Substitutions in a minibinder designed against HesB

The target was the Fe-S cluster assembly protein HesB from Nitriliruptor sp.

Target sequence: MQVTSTAANVLAEARQAQELPEEYGVRVFAHADESGEAALALAFAEQPAEGDLVTEQDGTEIYVAPELAEPLAGSTLDVTEGPDGPELTLVPQGDEEQ

Starting minibinder: NNLADENMIFIGIIGSAKTIRRLAEALSIRKLERYIRRLQEGMKQVPESTDEFKGRKLILKIAREVLAEKRSQ

Computed backbone of the complex, before any changes:
Amino acid sequence: MQVTSTAANVLAEARQAQELPEEYGVRVFAHADESGEAALALAFAEQPAEGDLVTEQDGTEIYVAPELAEPLAGSTLDVTEGPDGPELTLVPQGDEEQ
Amino acid sequence: NNLADENMIFIGIIGSAKTIRRLAEALSIRKLERYIRRLQEGMKQVPESTDEFKGRKLILKIAREVLAEKRSQ
């Protein structure tokens, strides 16, 4: 998974707003919501879980859960405009070119 | 059932079941078959009561549906 500088900076600002140490990274993982539906989630984590893929962008460590490594390999975590301002989103590979 | 109790602080949701389905659809049949195998093996290492196990089980269901669709085309 790739992470844009914009996304990494948004996450670093959120980490600071939560008053978390800069050693905290961001974990990407699968989550079952209260409705029993699958979701992809982000959380700050003090360290990667065993088997996580570790990457870094602009001083922000990203931990990708091993079950997501293959499907996210070509995807990018970016920031897009949402109804409530900027929001983090996944952008599939080749979204703009073939 | 709350992964935040494991020293994680929830930020937000970046994808739904639809997002997971689209990610699986982008894989070739061969990659999707390998992925399903890895999911099944990885679930053996995760306690069944955890949200991680439940999440992986839901992804596995979606991946199998996509594989069946690809094979029917």
């Amino acid at each position: 998974m790739q992470v844009t500088s914009t996304a990494a900076n948004v996450l670093a600002e959120a980490r600071q707003a939560q008053e978390l140490p800069e050693e905290y990274g961001v974990r990407v993982f699968a989550h079952a919501d209260e409705s029993g539906e699958a979701a992809l989630a982000l959380a700050f984590a003090e360290q990667p879980a065993e088997g996580d893929l570790v990457t870094e962008q602009d001083g922000t460590e990203i931990y990708v859960a091993p079950e997501l490594a293959e499907p996210l390999a070509g995807s990018t975590l970016d920031v897009t405009e949402g109804p409530d301002g900027p929001e983090l989103t996944l952008v599939p590979q080749g979204d703009e070119e073939q | 059932n709350n992964l935040a109790d494991e020293n994680m602080i929830f930020i937000g949701i970046i994808g739904s079941a639809k997002t997971i389905r689209r990610l699986a659809e982008a894989l070739s049949i061969r990659k999707l078959e390998r992925y399903i195998r890895r999911l099944q093996e990885g679930m053996k290492q995760v306690p069944e009561s955890t949200d991680e196990f439940k999440g992986r089980k839901l992804i596995l269901k979606i991946a199998r549906e996509v594989l069946a669709e690809k094979r029917s085309q």

All structures and binding outcomes here are computed predictions, and none has been tested experimentally.

1. With alanine in place of the binder's Ile20 and arginine in place of Tyr35, predicted binding got much worse. Ile20 had packed against the target's Ala38, Ala39 and Leu40, while Tyr35 lay on the target's Glu67 and Pro71. The variant could not be placed reliably on the target. Losing nonpolar surface at both sites was a plausible cause, though their shares could not be separated. The starting design remained the baseline.

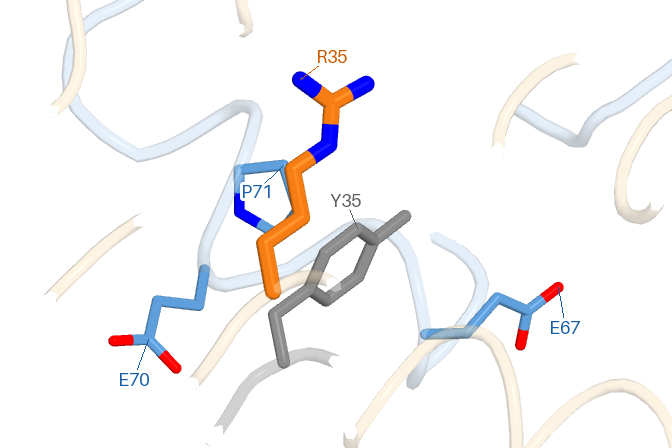
Arginine in place of Tyr35 near the target's Glu67, Glu70 and Pro71, with the old side chain gray, the new one orange and target residues blue. In every panel, a dashed line is a polar contact in that particular model; some don't hold up in repeat predictions, and the text doesn't count them.

2. Versus the baseline, glycine in place of Asn7 plus valine in place of Ile59 was predicted to bind better. Loop position 7 only grazed the target before and after, and Val59 made less contact with the target's Ala30 than isoleucine had. The binder's Leu27 gained packing on the target's Pro71, but other contacts were lost, so the gain had no clear explanation. Both substitutions entered the baseline.

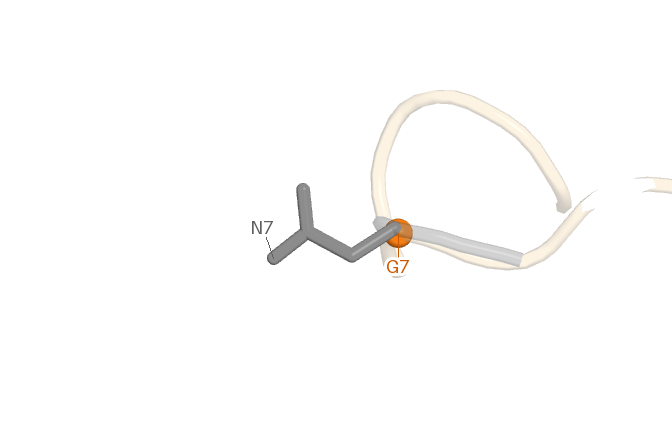
Glycine in place of Asn7, with no target residue near enough to draw.

3. The variant with phenylalanine in place of Met8 and tyrosine in place of Leu39, modelled with the target, seemed a weaker binder and was dropped. Phe8 kept methionine's contacts with the target's Arg27, Ala43 and Ala45 but lost Phe29. Tyr39 lay against the target's Glu67, as leucine had. A rigid ring may have fitted less well than flexible methionine, although neither substitution was tried alone.

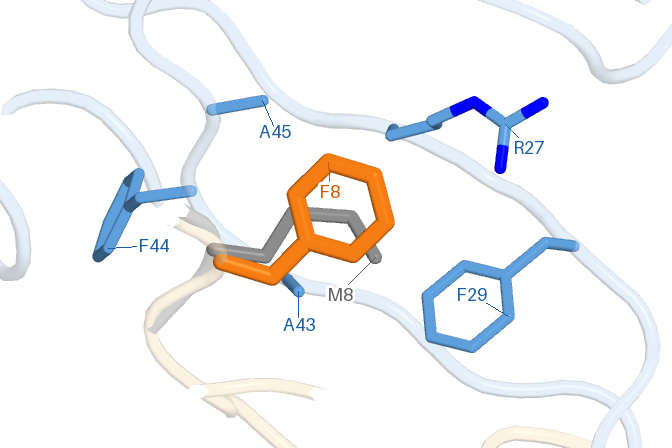
Phenylalanine in place of Met8, with the target's Arg27, Phe29, Ala43 and Ala45.

4. When it came to proline in place of Gly12 and histidine in place of Tyr35, predicted binding worsened, and the baseline stood. Gly12, in the binder's strand, had a backbone hydrogen bond with the target's Leu42, which disappeared. Proline lacks an amide hydrogen and distorts strands, making it the likelier culprit. His35 still packed on the target's Pro71 and hydrogen-bonded to the Glu67 backbone.

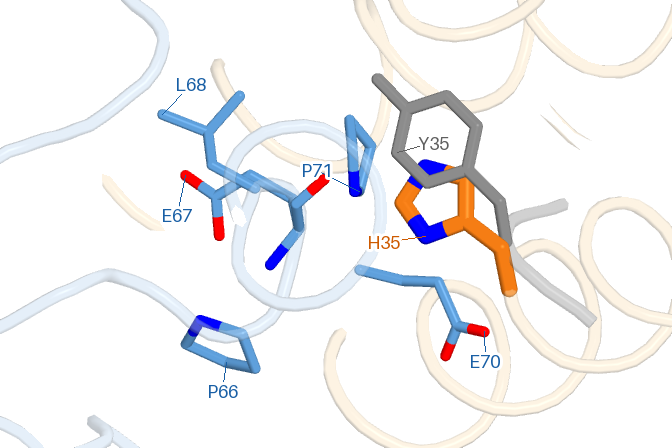
Histidine in place of Tyr35, with the target's Glu67, Leu68 and Pro71.

5. Compared with the baseline, tyrosine in place of Lys31 with glutamate in place of Arg34 was expected to bind about equally well. Both original helix residues had touched the target's Glu70, Arg34 through a salt bridge, and neither replacement held a steady target contact. Pairing with Glu70 therefore seemed to contribute little. Neither substitution was kept.

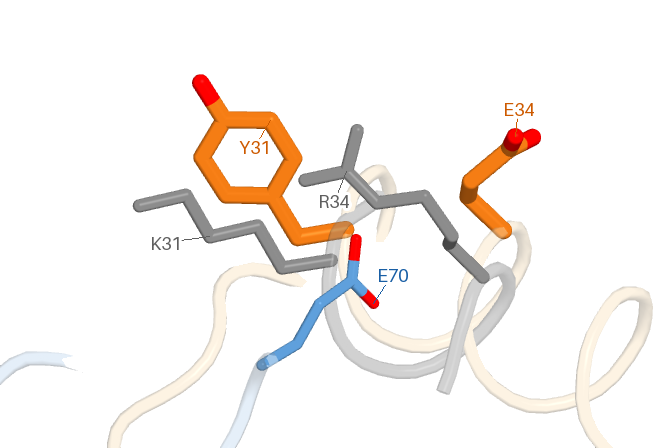
Tyrosine in place of Lys31 and glutamate in place of Arg34, with the target's Glu70.

6. Modelled in the complex, the variant with glutamate in place of Ala17 looked no different as a binder and was not adopted. This helix position bonded to the target's Ala38 through the backbone, and glutamate preserved that bond. Its charge came close to the target's Glu37 without evident cost, perhaps because it could reach solvent.

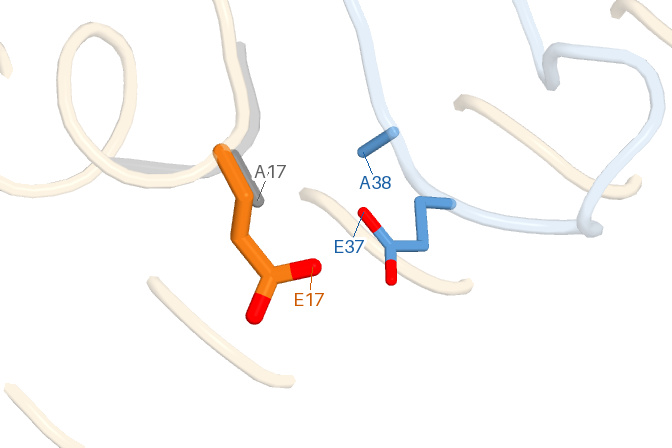
Glutamate in place of Ala17, beside the target's Glu37 and Ala38.

7. With isoleucine in place of Ala17 and lysine in place of Gln45, predicted binding declined, so both were discarded. Ile17 retained the backbone bond to the target's Ala38, and position 45 had no lasting target contact with either residue. The binder's Asp51 even gained a backbone bond to the target's Ala32. The contacts did not explain the decline.

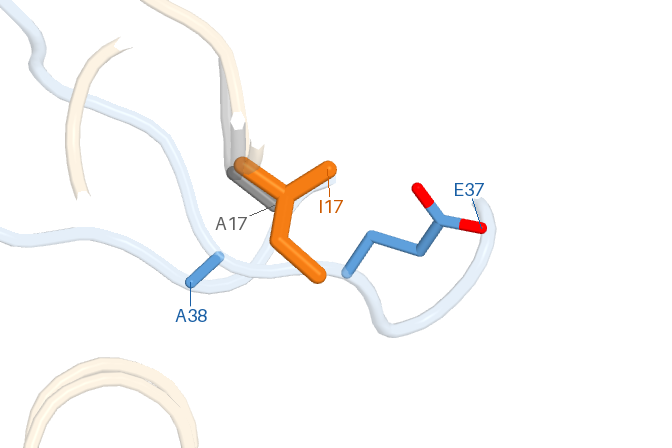
Isoleucine in place of Ala17, beside the target's Glu37 and Ala38.

8. Against the baseline, aspartate in place of Phe10 plus glutamate in place of Asp51 was predicted to bind about as well. Phe10 had only skimmed the target's Ala41, Leu42 and Ala43, so it probably had little to lose, and Asp10 was similarly peripheral. Glu51 merely brushed the target's His31, where aspartate had packed. The baseline was unchanged.

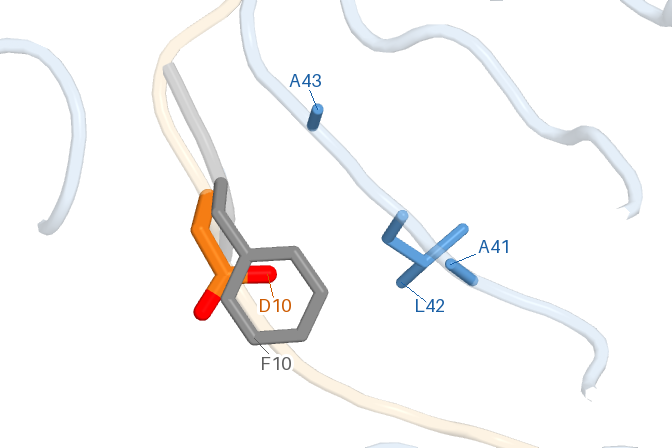
Aspartate in place of Phe10, with the target's Ala41, Leu42 and Ala43.

9. The variant with alanine in place of Gly15, modelled with the target, appeared a much stronger binder. This strand position kept its backbone hydrogen bond with the target's Leu40 and now also packed against the target's Leu40 and Leu90. The added methyl group probably filled a small hydrophobic gap, and may also have stiffened the strand. Nearby, the binder's Phe10 gained packing on the target's Ala41, and Ile14 on the target's Thr89. This became the baseline.

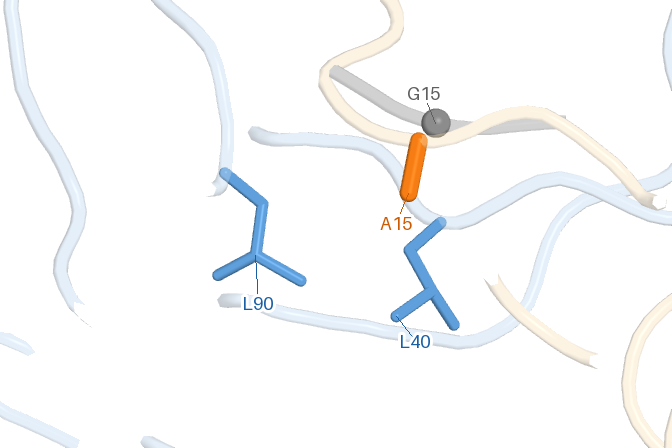
Alanine in place of Gly15, with the target's Leu40 and Leu90.

10. As for leucine in place of Arg38, predicted binding improved. Both residues packed from the binder's third helix onto the target's Glu67, and arginine had formed no salt bridge there despite its charge. Leucine may have covered the nonpolar part of that glutamate more effectively. The binder's Asp51 also gained a hydrogen bond to the backbone of the target's Ala32. Leu38 was carried forward.

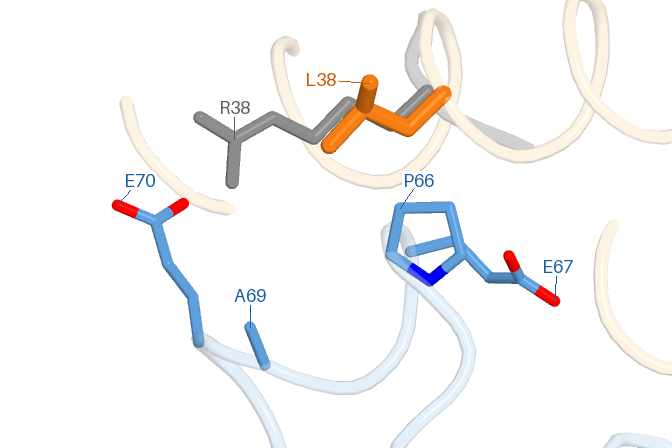
Leucine in place of Arg38, with the target's Pro66, Glu67 and Glu70.

11. Versus the baseline, arginine in place of Leu3 with threonine in place of Leu38 was predicted to bind far worse and was set aside. Leu3, in the first helix, had packed on the target's Phe29, whereas Arg3 found no steady partner. Thr38 still touched the target's Glu67, but is smaller and less suited to a helix. The binder's Asp51 also lost its bond to the target's Ala32. Either missing leucine could have mattered.

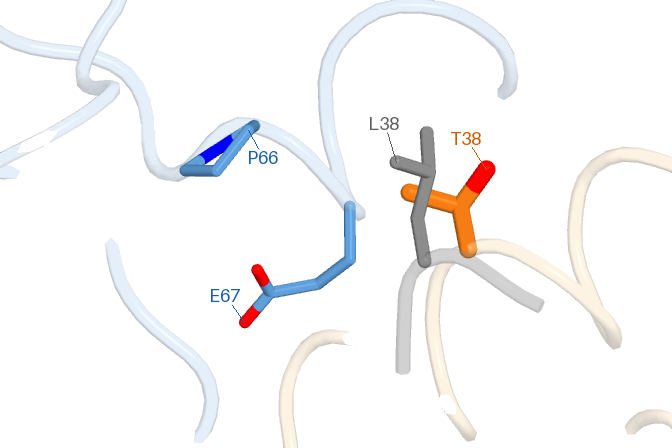
Threonine in place of Leu38, with the target's Pro66 and Glu67.

12. In the modelled complex, the variant with alanine in place of Lys31 and arginine in place of Glu52 seemed a much weaker binder and was not kept. Glu52, in the fourth helix, had formed a salt bridge with the target's Arg27, and Arg52 put a positive charge beside it instead. Ala31 hardly reached the target's Glu70. Since variant 5 had tolerated losing that contact, the charge reversal was the stronger suspect.

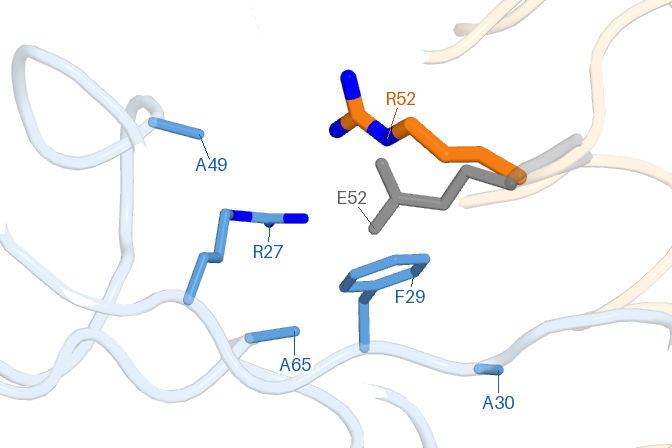
Arginine in place of Glu52, with the target's Arg27, Phe29 and Ala30.

13. With glutamate in place of Ile11 and tryptophan in place of Glu52, predicted binding got worse, leaving the baseline as it was. Glu11 kept the backbone bond to the target's Leu42 but lost isoleucine's packing on the target's Leu11, Val26 and Ala43, and brought a charge into a hydrophobic site. Trp52 lay against the target's Arg27 without the salt bridge. Both changes could have contributed.

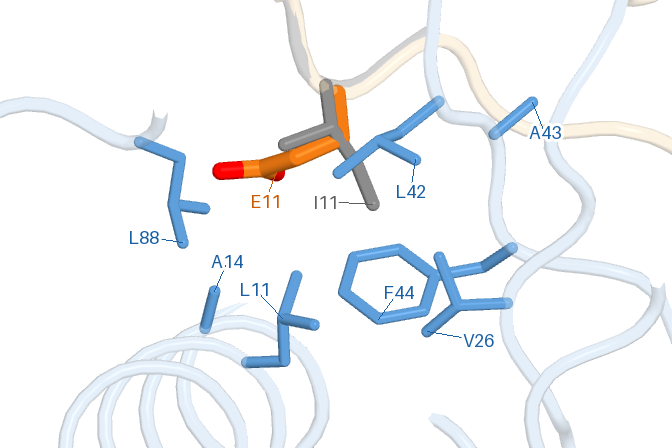
Glutamate in place of Ile11, with the target's Leu11, Val26, Leu42 and Phe44.

14. Relative to the baseline, tyrosine in place of Ala17 was expected to bind about equally well and was not retained. The backbone bond to the target's Ala38 gave way to a glancing contact, while the binder's Leu23 picked up packing on the target's Leu72. As with glutamate and isoleucine, a larger side chain here seemed to find nothing useful to grip.

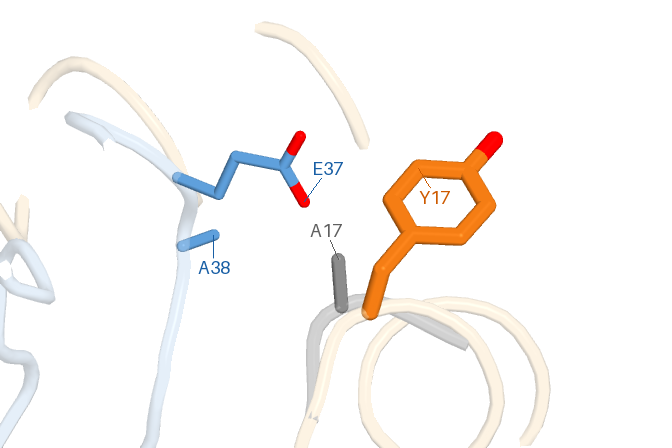
Tyrosine in place of Ala17, beside the target's Glu37 and Ala38.

15. The variant with methionine in place of Tyr35 and lysine in place of Arg56, modelled with the target, seemed much the same as a binder, so the baseline stayed. Met35 covered the target's Glu67 and Pro71 as tyrosine had. Lys56 packed less against the target's Glu67 but preserved the salt bridge. Each replacement apparently supplied the essential chemistry, nonpolar bulk at 35 and positive charge at 56.

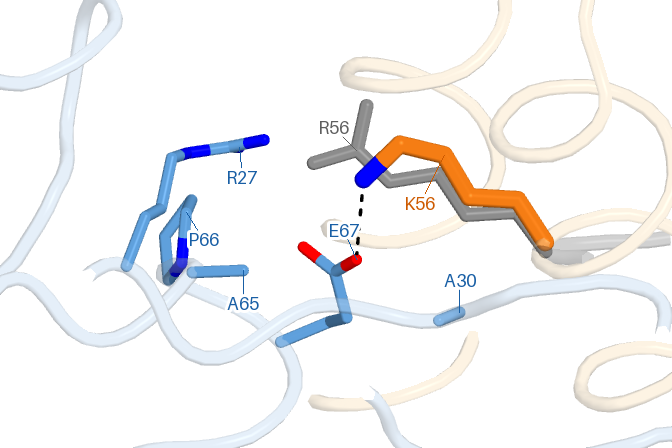
Lysine in place of Arg56, with the target's Arg27 and Glu67.

16. For threonine in place of Phe10 and phenylalanine in place of Tyr35, predicted binding stayed about where it was. Thr10 gave up packing on the target's His31 and Ala41. Phe35 kept the target's Glu67 and Pro71 and added Leu68, suggesting that the tyrosine hydroxyl was dispensable, although a small gain and loss could have cancelled. Neither was carried forward.

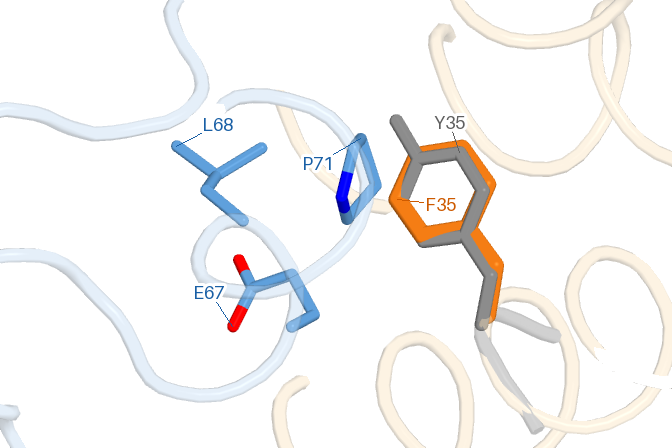
Phenylalanine in place of Tyr35, with the target's Glu67, Leu68 and Pro71.

17. Versus the baseline, histidine in place of Lys31 plus tryptophan in place of Glu52 was predicted to bind much worse and was dropped. His31 scarcely touched the target's Glu70. Trp52 packed on the target's Arg27 and Phe29, but the salt bridge was gone, as was the bond from the binder's Asp51 to the target's Ala32. Every variant lacking Glu52 had fared worse, which pointed to that salt bridge, though each carried a second substitution.

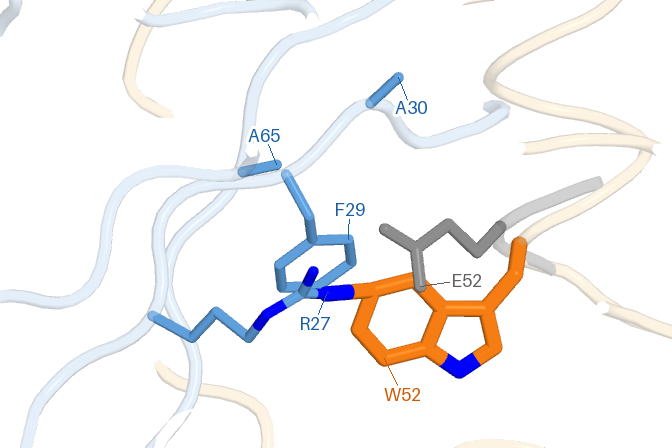
Tryptophan in place of Glu52, with the target's Arg27, Phe29 and Ala30.

18. Modelled with the target, the variant with aspartate in place of Ile14 appeared a far weaker binder and was discarded. Ile14 had reached from the strand into a pocket lined by the target's Leu40, Leu42, Leu77, Leu88 and Leu90. With aspartate, no dependable arrangement of the complex emerged. Burying a short, charged side chain among leucines was probably too costly.

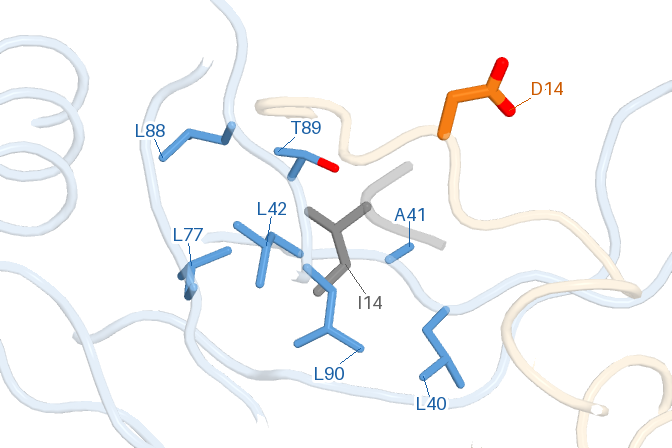
Aspartate in place of Ile14, laid onto the baseline's pose, with the target's Leu40, Leu42, Leu77, Leu88 and Leu90.

The best design overall was variant 10, carrying Gly7, Ala15, Leu38 and Val59. It had a confidently modelled interface and was predicted to bind far better than the starting design.

Final sequence: NNLADEGMIFIGIIASAKTIRRLAEALSIRKLERYIRLLQEGMKQVPESTDEFKGRKLVLKIAREVLAEKRSQ

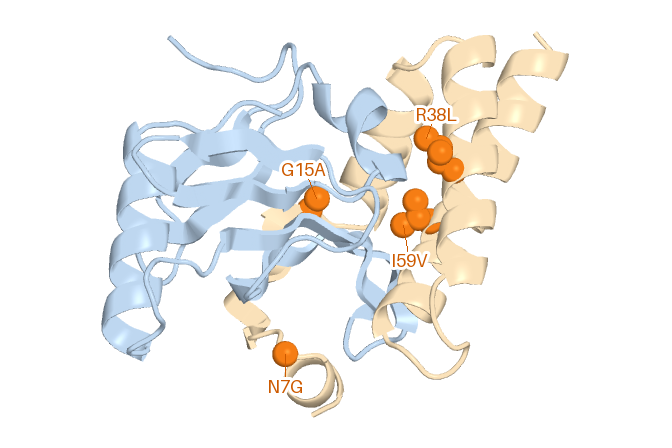
The whole final complex, with the target pale blue, the binder pale orange and side chains that differ from the start as orange spheres.

The predictions favored a binder strand, positions 9 to 15, pairing through its backbone with the target's Leu40 to Phe44 and filling the adjoining hydrophobic surface. The clearest evidence came from single substitutions: isoleucine suited the leucine pocket at 14, alanine beat glycine at 15, and leucine beat arginine at helix position 38, over the target's Glu67.

Paired substitutions suggested, less firmly, keeping Ile11 and Ile20 for hydrophobic packing, Leu3 and Met8 near the target's Phe29 and Arg27, and Glu52 opposite that arginine. Tyrosine, phenylalanine or methionine served at 35 against the target's Pro71, and arginine or lysine at 56 against its Glu67. Position 10 and the contacts with the target's Glu70 looked negotiable, and enlarging Ala17 brought no benefit. The models argued against charge at the binder's hydrophobic positions, proline in its pairing strand, and a positive or bulky aromatic residue at 52.